The target is a serine hydrolase from Streptomyces, and the sequence used here may cover just one of its domains. The site is a patch made mostly of β-strands and loops, and the binder is a nanobody.

Target sequence: MQHGEGAFVAHTGTDVYGPGKVLGVDGESRRVRFVYFVATIAARDLRPASASEEVWVRARLRERAQRYGGQW

Starting nanobody: QVQLVESGGGLVQAGGSLRLSCAASGFTVSTRSTGWYRQAPGKQRELVAAINANGDTVYADFVEGRFTISRGNAKNTVYLQMNSLSVEDTAVYYCATSRNKFAITGYDYWGQGTQVTVSS

Predicted complex (target, then binder):
Amino acid sequence: MQHGEGAFVAHTGTDVYGPGKVLGVDGESRRVRFVYFVATIAARDLRPASASEEVWVRARLRERAQRYGGQW
Amino acid sequence: QVQLVESGGGLVQAGGSLRLSCAASGFTVSTRSTGWYRQAPGKQRELVAAINANGDTVYADFVEGRFTISRGNAKNTVYLQMNSLSVEDTAVYYCATSRNKFAITGYDYWGQGTQVTVSS
Repeated sequence: MQHGEGAFVAHTGTDVYGPGKVLGVDGESRRVRFVYFVATIAARDLRPASASEEVWVRARLRERAQRYGGQW
Repeated sequence: QVQLVESGGGLVQAGGSLRLSCAASGFTVSTRSTGWYRQAPGKQRELVAAINANGDTVYADFVEGRFTISRGNAKNTVYLQMNSLSVEDTAVYYCATSRNKFAITGYDYWGQGTQVTVSS
């Protein structure tokens, strides 16, 4: 299964979303938590996050979870 | 000439539903990113939802699964289905589009807005 729950990913077509974490799988779609929003993106439009992207987004999501709570 | 015309706003009871429409002309909705924003009195305009050219969807965190963005390519229209409305959803809702296929900020063209008022 491409980009399972918990995987760190980025959009293949643009940089404007930044990296995110897969929150769930629904058929060919992935629900992805980016730093400031949640998006539903086709798995074929996602790629694995690089190591540096993963470190960056993990830190930002941890910071926001500590500051604001909620699903991260 | 690009034009966006919002409709479907109105007064609704808390817990109720509304469907907003954004009729587009001067471009094909499937070729661009189109989003819904809202602005309540005294607040800044904020993203509600967006749908990009690939059909990917984006939702602000406050939506919490209550709204669904979609598009009807035959009618060249983008929709926002709003369910479980609360008084905090009261705002003017704007449709906007960008030539950037994946934009979620920096939209180029804006509609004039449609008022949504939720009563308790």

All structures and changes in binding described here come from computation, not experiment. Residues are numbered sequentially along each chain, not by an antibody scheme. Each variant is made from and compared with the parent, the best design up to that point.

## Variant 1: Positions 56 and 57

Problem: The starting nanobody has no reliable pose, so its contacts are unknown. What happens when CDR2 takes two mutations, Asp56 to Gln and Thr57 to Tyr?

Solution: Predicted affinity falls, and the parent stays. The pose remains uncertain, and neither mutation can be singled out.

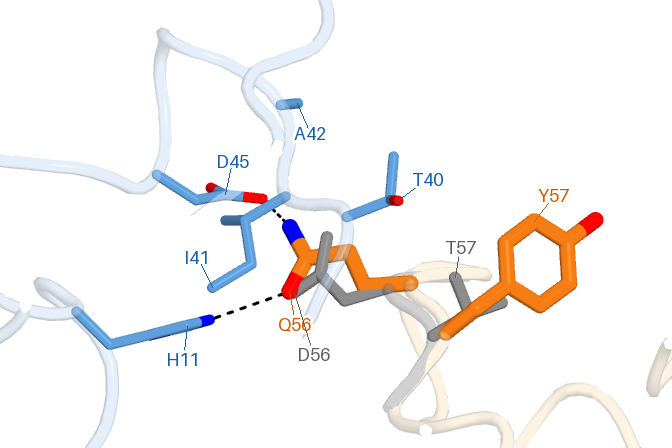
Asp56 to Gln and Thr57 to Tyr near target His11, Thr40 and Ile41, with old side chains gray, new ones orange and target residues blue. Throughout, dashed lines are the polar contacts of just the one model drawn; only those that persist from model to model count as bonds in the text.

## Variant 2: Arginine at 100

Problem: Does adding a positive charge to CDR3, by mutating Asn100 to Arg, help?

Solution: The mutation is predicted to be damaging and is dropped. Without a trustworthy pose for either design, contacts cannot say why.

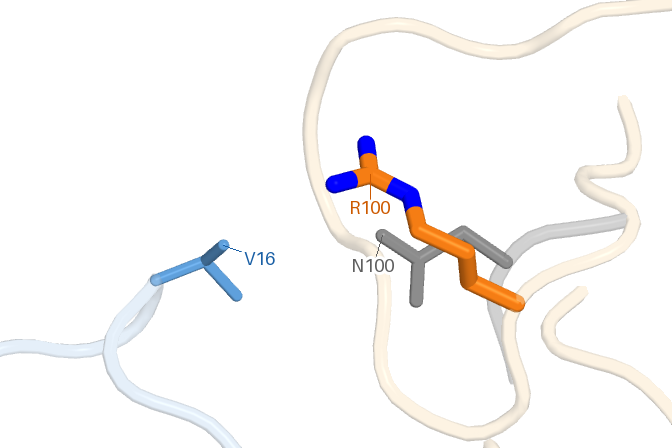
Asn100 to Arg, with target Val16.

## Variant 3: Leucine at 56

Problem: Asp56 to Leu swaps a charged side chain for a hydrophobic one of similar shape. How does it fare?

Solution: Predicted binding weakens, so Asp56 stays. The pose is still too uncertain to offer a reason.

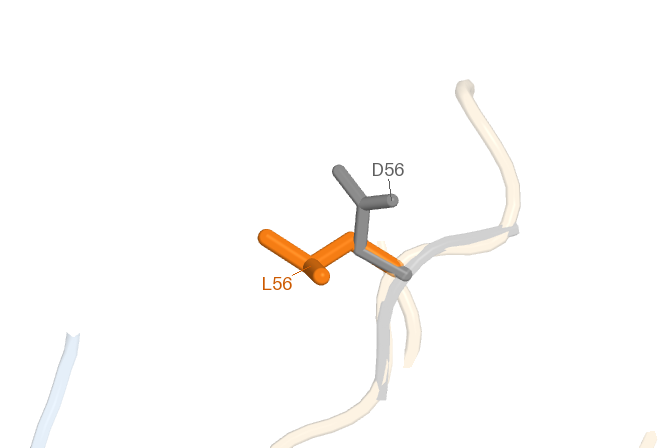
Asp56 to Leu, with the parent laid onto the variant's pose.

## Variant 4: Isoleucine at 58

Problem: Val58 in CDR2 has no known contacts. What comes of Val58 to Ile, which adds a single carbon?

Solution: Predicted affinity rises sharply, and this becomes the parent. The nanobody now takes a well-defined pose, with Ile58 against target Phe37. The longer side chain probably fits this aromatic surface more snugly.

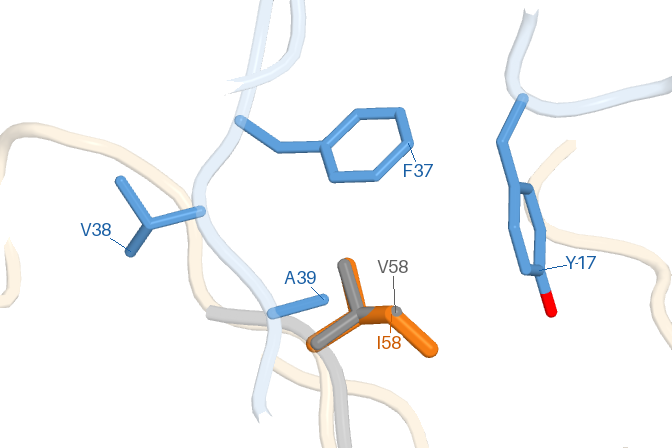
Val58 to Ile, with target Tyr17 and Phe37.

## Variant 5: Positions 54 and 56

Problem: In CDR2, Asn54 only grazes target His11 and Asp45. Asp56 hydrogen-bonds to target His11, rests on Ile41 and lies near the like-charged Asp45. What do Asn54 to Arg and Asp56 to Ser do together?

Solution: The pair is predicted to be severely damaging and is discarded. The pose becomes unreliable again. Losing the Asp56 hydrogen bond may contribute, but this variant cannot separate the mutations.

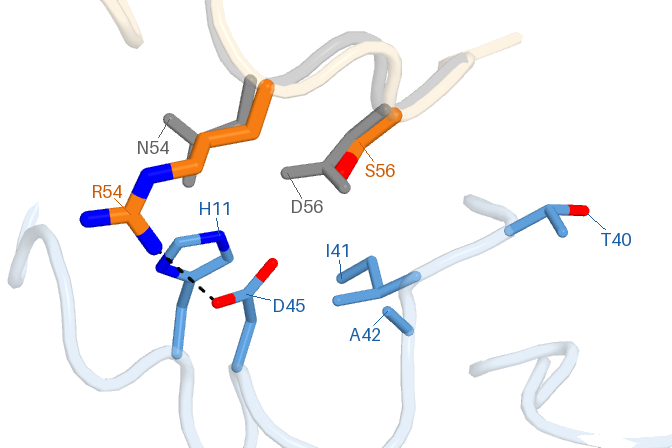
Asn54 to Arg and Asp56 to Ser, with target His11, Ile41 and Asp45.

## Variant 6: Positions 54 and 55

Problem: Beside the lightly engaged Asn54, binder Gly55 has no consistent contact with the target. What if Asn54 to Arg is paired with Gly55 to Asp?

Solution: This combination is predicted to be advantageous, and both mutations carry forward. Arg54 forms a salt bridge with target Asp45, despite the positive Arg44 nearby, while Asp55 just brushes target Thr40. Binder Asp56 gains a hydrogen bond and packing with target Tyr17, which loses its bond to the backbone of binder Phe102. The salt bridge is a plausible contributor, though neither mutation is tested alone here.

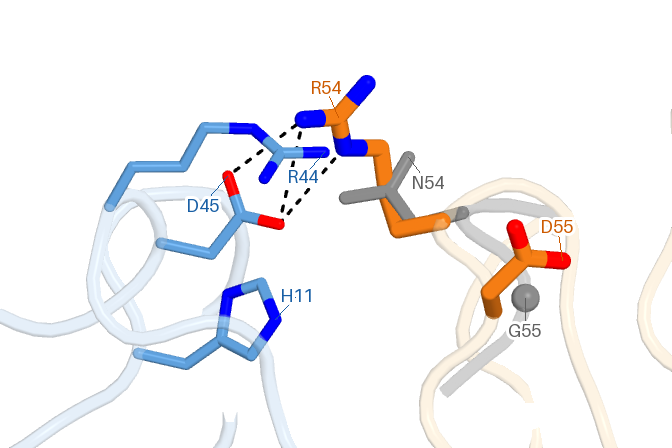
Asn54 to Arg and Gly55 to Asp, with target Arg44 and Asp45.

## Variant 7: Serine at 56

Problem: Asp56 now hydrogen-bonds to target His11 and Tyr17 and lies against Tyr17 and Ile41, but remains close to target Asp45. Is it worth removing that charge with Asp56 to Ser?

Solution: Predicted affinity falls steeply, so the parent stands. Ser56 keeps only the Ile41 contact, and target Tyr17 returns to the binder's Phe102 backbone. The two lost hydrogen bonds seem to outweigh any relief from repulsion.

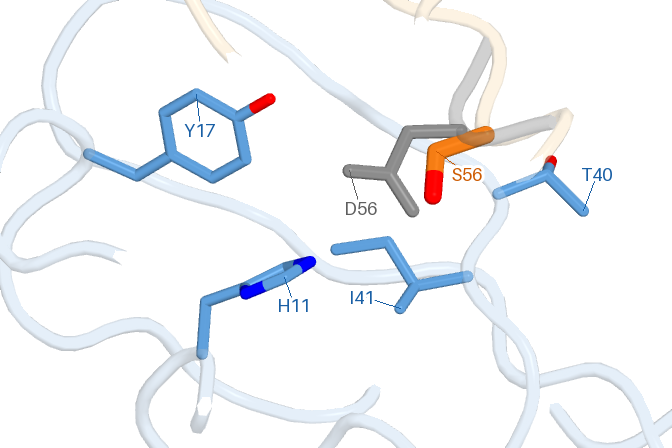
Asp56 to Ser, with target His11, Tyr17 and Ile41.

## Variant 8: Glutamine at 56

Problem: Asp56 to Gln offers a longer, neutral polar group. How does it compare with aspartate's link to target His11 and Tyr17?

Solution: It is predicted to be strongly damaging and is not kept. Gln56 hydrogen-bonds to target His11 and Asp45 and still touches Ile41, but gives up Tyr17 to the binder's Phe102 backbone. Which partners are bonded apparently matters more than simply having bonds.

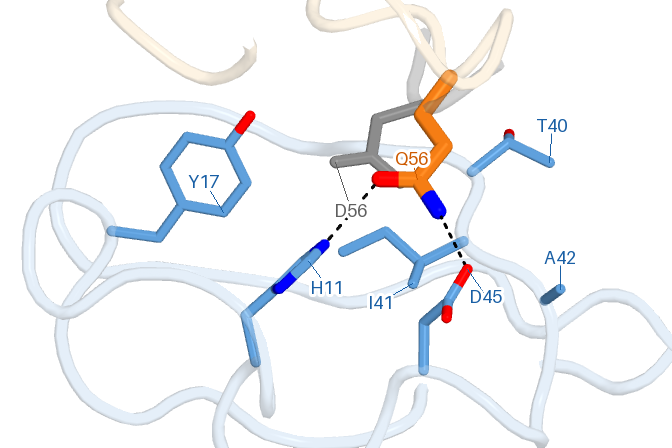
Asp56 to Gln, with target His11, Tyr17 and Asp45.

## Variant 9: Leucine at 54

Problem: Arg54 is attracted to target Asp45 but also sits near target Arg44. What happens when Arg54 to Leu removes its charge?

Solution: A large fall in predicted affinity keeps Arg54 in place. Leu54 scarcely reaches target His11, and binder Phe102 loses its packing on that histidine. This suggests that the salt bridge is worth more than the repulsion costs.

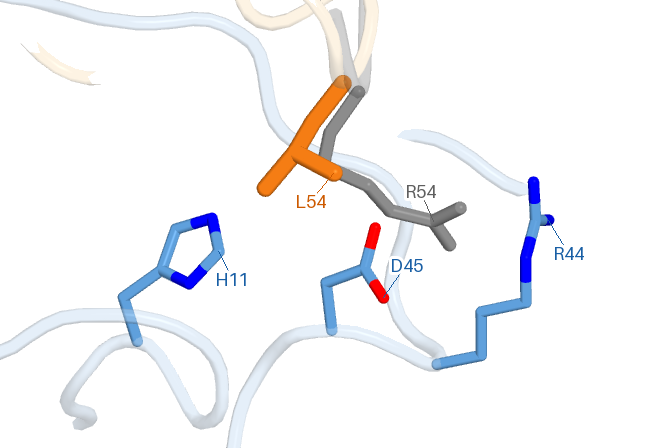
Arg54 to Leu, with target His11, Arg44 and Asp45.

## Variant 10: Alanine at 56

Problem: Asp56 to Ala trims the side chain that meets target His11, Tyr17 and Ile41 to a methyl group. What follows?

Solution: Modelled binding is much weaker, and the parent is unchanged. Ala56 retains only Ile41, and binder Ile104 slips off target Val16. The binder's Phe102 backbone regains Tyr17, but this appears a poor substitute for the aspartate's bonds.

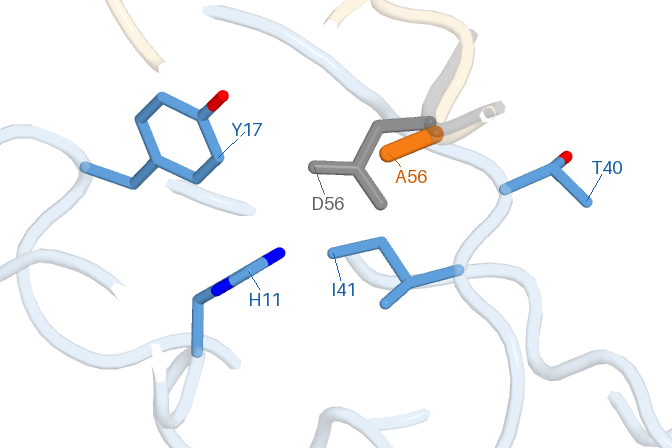
Asp56 to Ala, with target His11, Tyr17 and Ile41.

## Variant 11: Tyrosine at 57, valine at 58

Problem: Thr57 shares a backbone-to-backbone hydrogen bond with target Thr40, and Ile58 now sits against target Tyr17 and Phe37. How do Thr57 to Tyr and Ile58 to Val fare?

Solution: Together they are predicted to be very damaging, and neither is kept. Tyr57 preserves the backbone bond but adds no contact, while Val58 holds Phe37 and loses Tyr17. Given Variant 4, valine probably explains at least part of the loss.

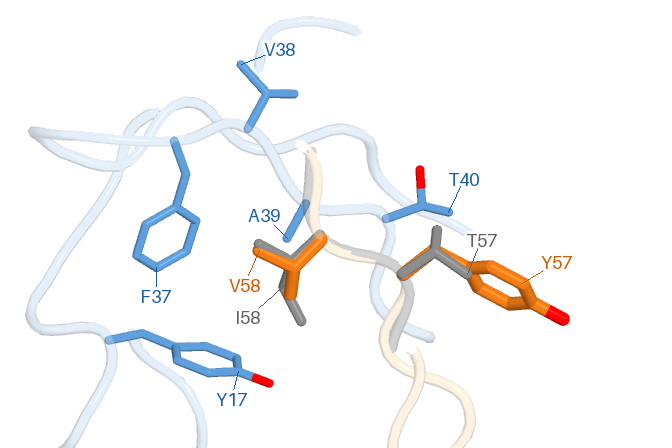
Thr57 to Tyr and Ile58 to Val, with target Tyr17, Phe37 and Thr40.

## Variant 12: Leucine at 57

Problem: Thr57 meets target Thr40 through its backbone. Does Thr57 to Leu make a difference?

Solution: Predicted affinity rises, giving a new parent. Leu57 keeps the backbone bond and also packs against Thr40, and that added contact is the likely benefit.

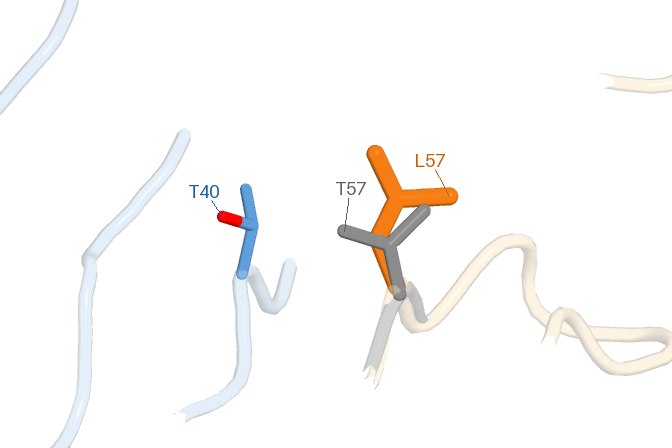
Thr57 to Leu, with target Thr40.

## Variant 13: Valine at 57

Problem: Leu57 both bonds to and leans on target Thr40. What about Leu57 to Val, which stays hydrophobic and generally suits strands?

Solution: The swap is predicted to be damaging, so Leu57 remains. The backbone bond survives but the packing goes, presumably because valine is too short.

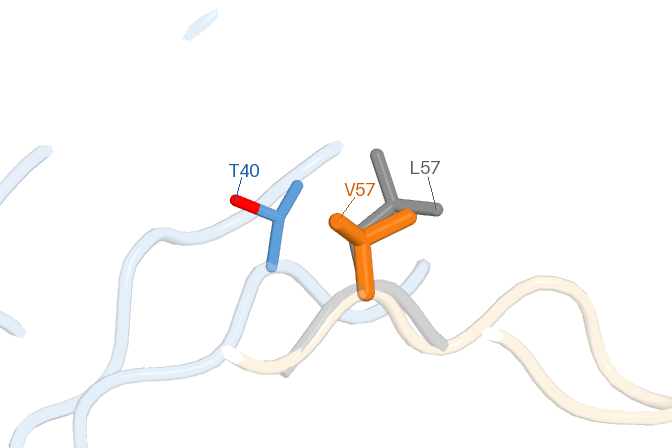
Leu57 to Val, with target Thr40.

## Variant 14: Leucine at 56 revisited

Problem: In this parent, Asp56 bonds to target His11 and Tyr17 and touches the hydrophobic Ile41. How does Asp56 to Leu do in this setting?

Solution: Predicted affinity drops heavily, and the variant is set aside. It has no dependable pose to inspect, but the result fits a need for aspartate's hydrogen bonds.

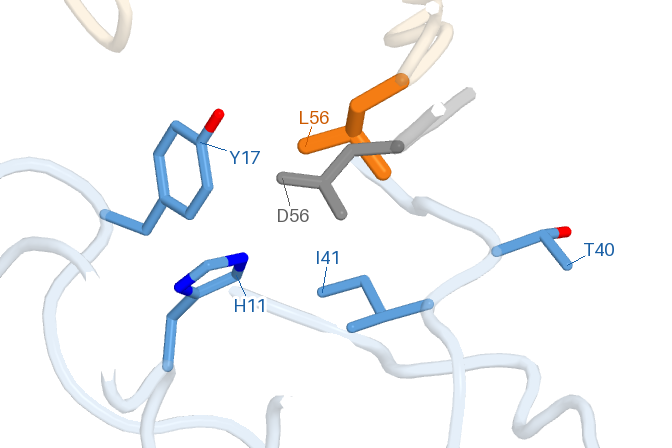
Asp56 to Leu, with target His11, Tyr17 and Ile41.

## Variant 15: Lysine at 102

Problem: In CDR3, Phe102 lies across target His11, Gly13 and Thr14. What does Phe102 to Lys do?

Solution: It is predicted to be highly damaging, and Phe102 stays. Lys102 hydrogen-bonds to the Gly13 backbone but loses the ring's packing, and binder Arg54 is no longer close to target Arg44. A flat aromatic ring likely covers this loop better than a flexible, charged chain.

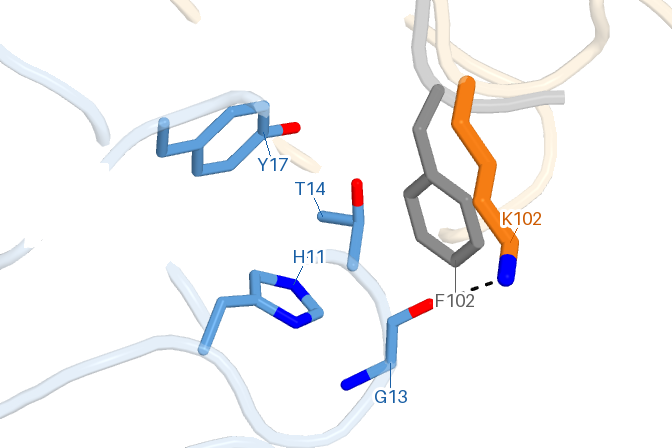
Phe102 to Lys, with target His11, Gly13 and Thr14.

## Variant 16: Phenylalanine at 58

Problem: Ile58 contacts the target's aromatic Tyr17 and Phe37. What happens when Ile58 to Phe brings in another ring?

Solution: Predicted affinity falls, and Ile58 is retained. Phe58 keeps both contacts and adds target Ala39. However, binder Asp56 loses Tyr17, which bonds to the binder's Phe102 backbone instead, and Leu57 stops packing on target Thr40. The bulkier ring seems to gain contact at its neighbors' expense.

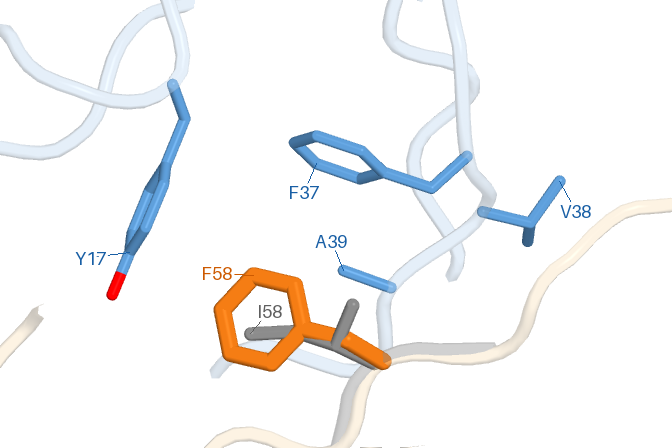
Ile58 to Phe, with target Tyr17, Phe37 and Ala39.

## Variant 17: Phenylalanine at 57, valine at 58

Problem: Leu57 rests on target Thr40, and Ile58 on target Tyr17 and Phe37. What if Leu57 to Phe and Ile58 to Val redistribute their bulk?

Solution: The predicted loss of affinity is large, and the parent holds. Phe57 makes the same contacts as leucine, whereas Val58 again misses Tyr17. That points toward valine, although a cost from Phe57 cannot be excluded.

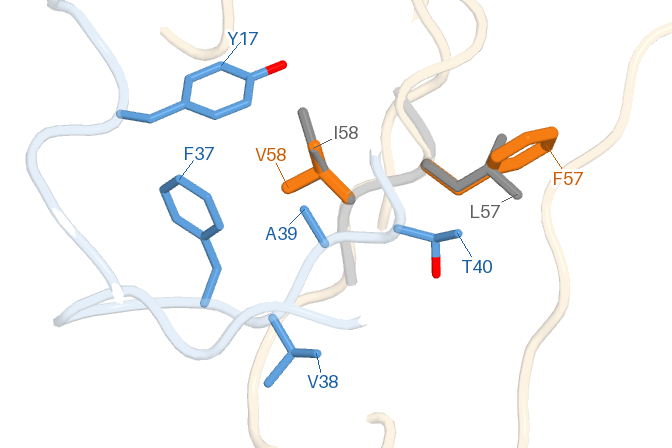
Leu57 to Phe and Ile58 to Val, with target Tyr17, Phe37 and Thr40.

## Variant 18: Positions 54 and 57

Problem: Arg54 pairs with target Asp45 near Arg44, while Leu57 engages target Thr40. How do Arg54 to Gly and Leu57 to Thr perform?

Solution: They are predicted to be severely damaging and are dropped. Gly54 hardly contacts Asp45, Thr57 keeps only its backbone bond, and binder Ile58 loses target Tyr17. The earlier single mutations suggest that both changes contribute.

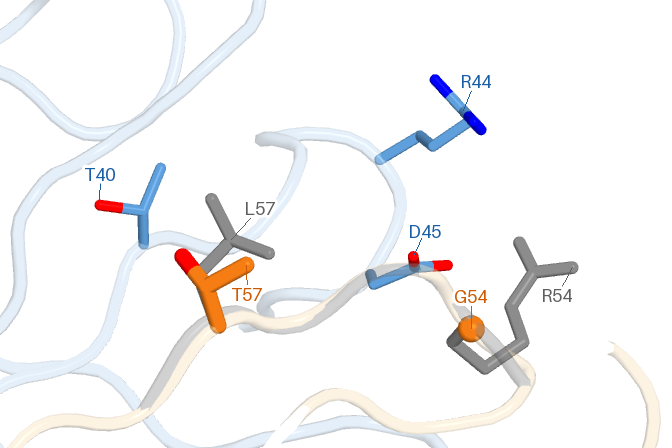
Arg54 to Gly and Leu57 to Thr, with target Thr40, Arg44 and Asp45.

## What the predictions favor

The best design is Variant 12, which is predicted to bind far better than the start and has a confidently modelled interface. It carries Asn54 to Arg, Gly55 to Asp, Thr57 to Leu and Val58 to Ile.

Final nanobody: QVQLVESGGGLVQAGGSLRLSCAASGFTVSTRSTGWYRQAPGKQRELVAAINARDDLIYADFVEGRFTISRGNAKNTVYLQMNSLSVEDTAVYYCATSRNKFAITGYDYWGQGTQVTVSS

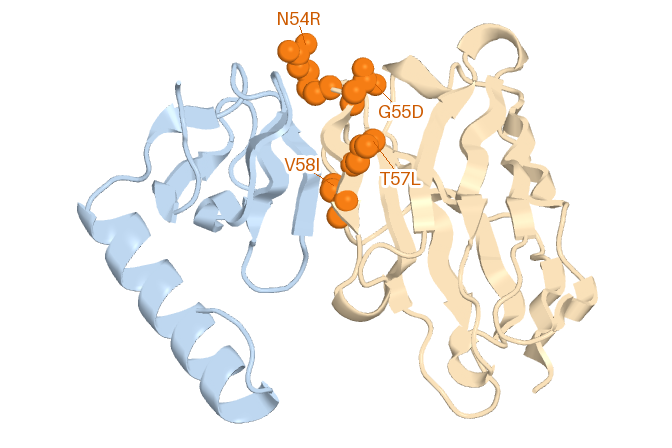
The final complex, with the target pale blue, the nanobody pale orange and side chains that differ from the start as orange spheres.

CDR2 carries most of the modelled interface, with Leu57 and Tyr59 pairing backbone to backbone with target Thr40 and Val38. In addition, binder Asn52 hydrogen-bonds to target Tyr17, Ile104 packs against target Val16, Tyr17 and Phe37, and framework Asp61 forms salt bridges with target Arg33 and Arg64. Positions 52, 59, 61 and 104 are never varied, and Asp55 is never tested alone, so their preferences remain open.

The predictions favor arginine at 54 to reach target Asp45, and aspartate at 56 to link target His11 and Tyr17, even though each sits near a like charge. They also favor leucine at 57 to cover target Thr40, isoleucine at 58 to fit against target Tyr17 and Phe37, and an aromatic ring at 102 over target His11, Gly13 and Thr14. They argue against neutral replacements at 54 or 56, shorter side chains at 57, either the smaller valine or the bulkier phenylalanine at 58, and trading the ring at 102 for lysine.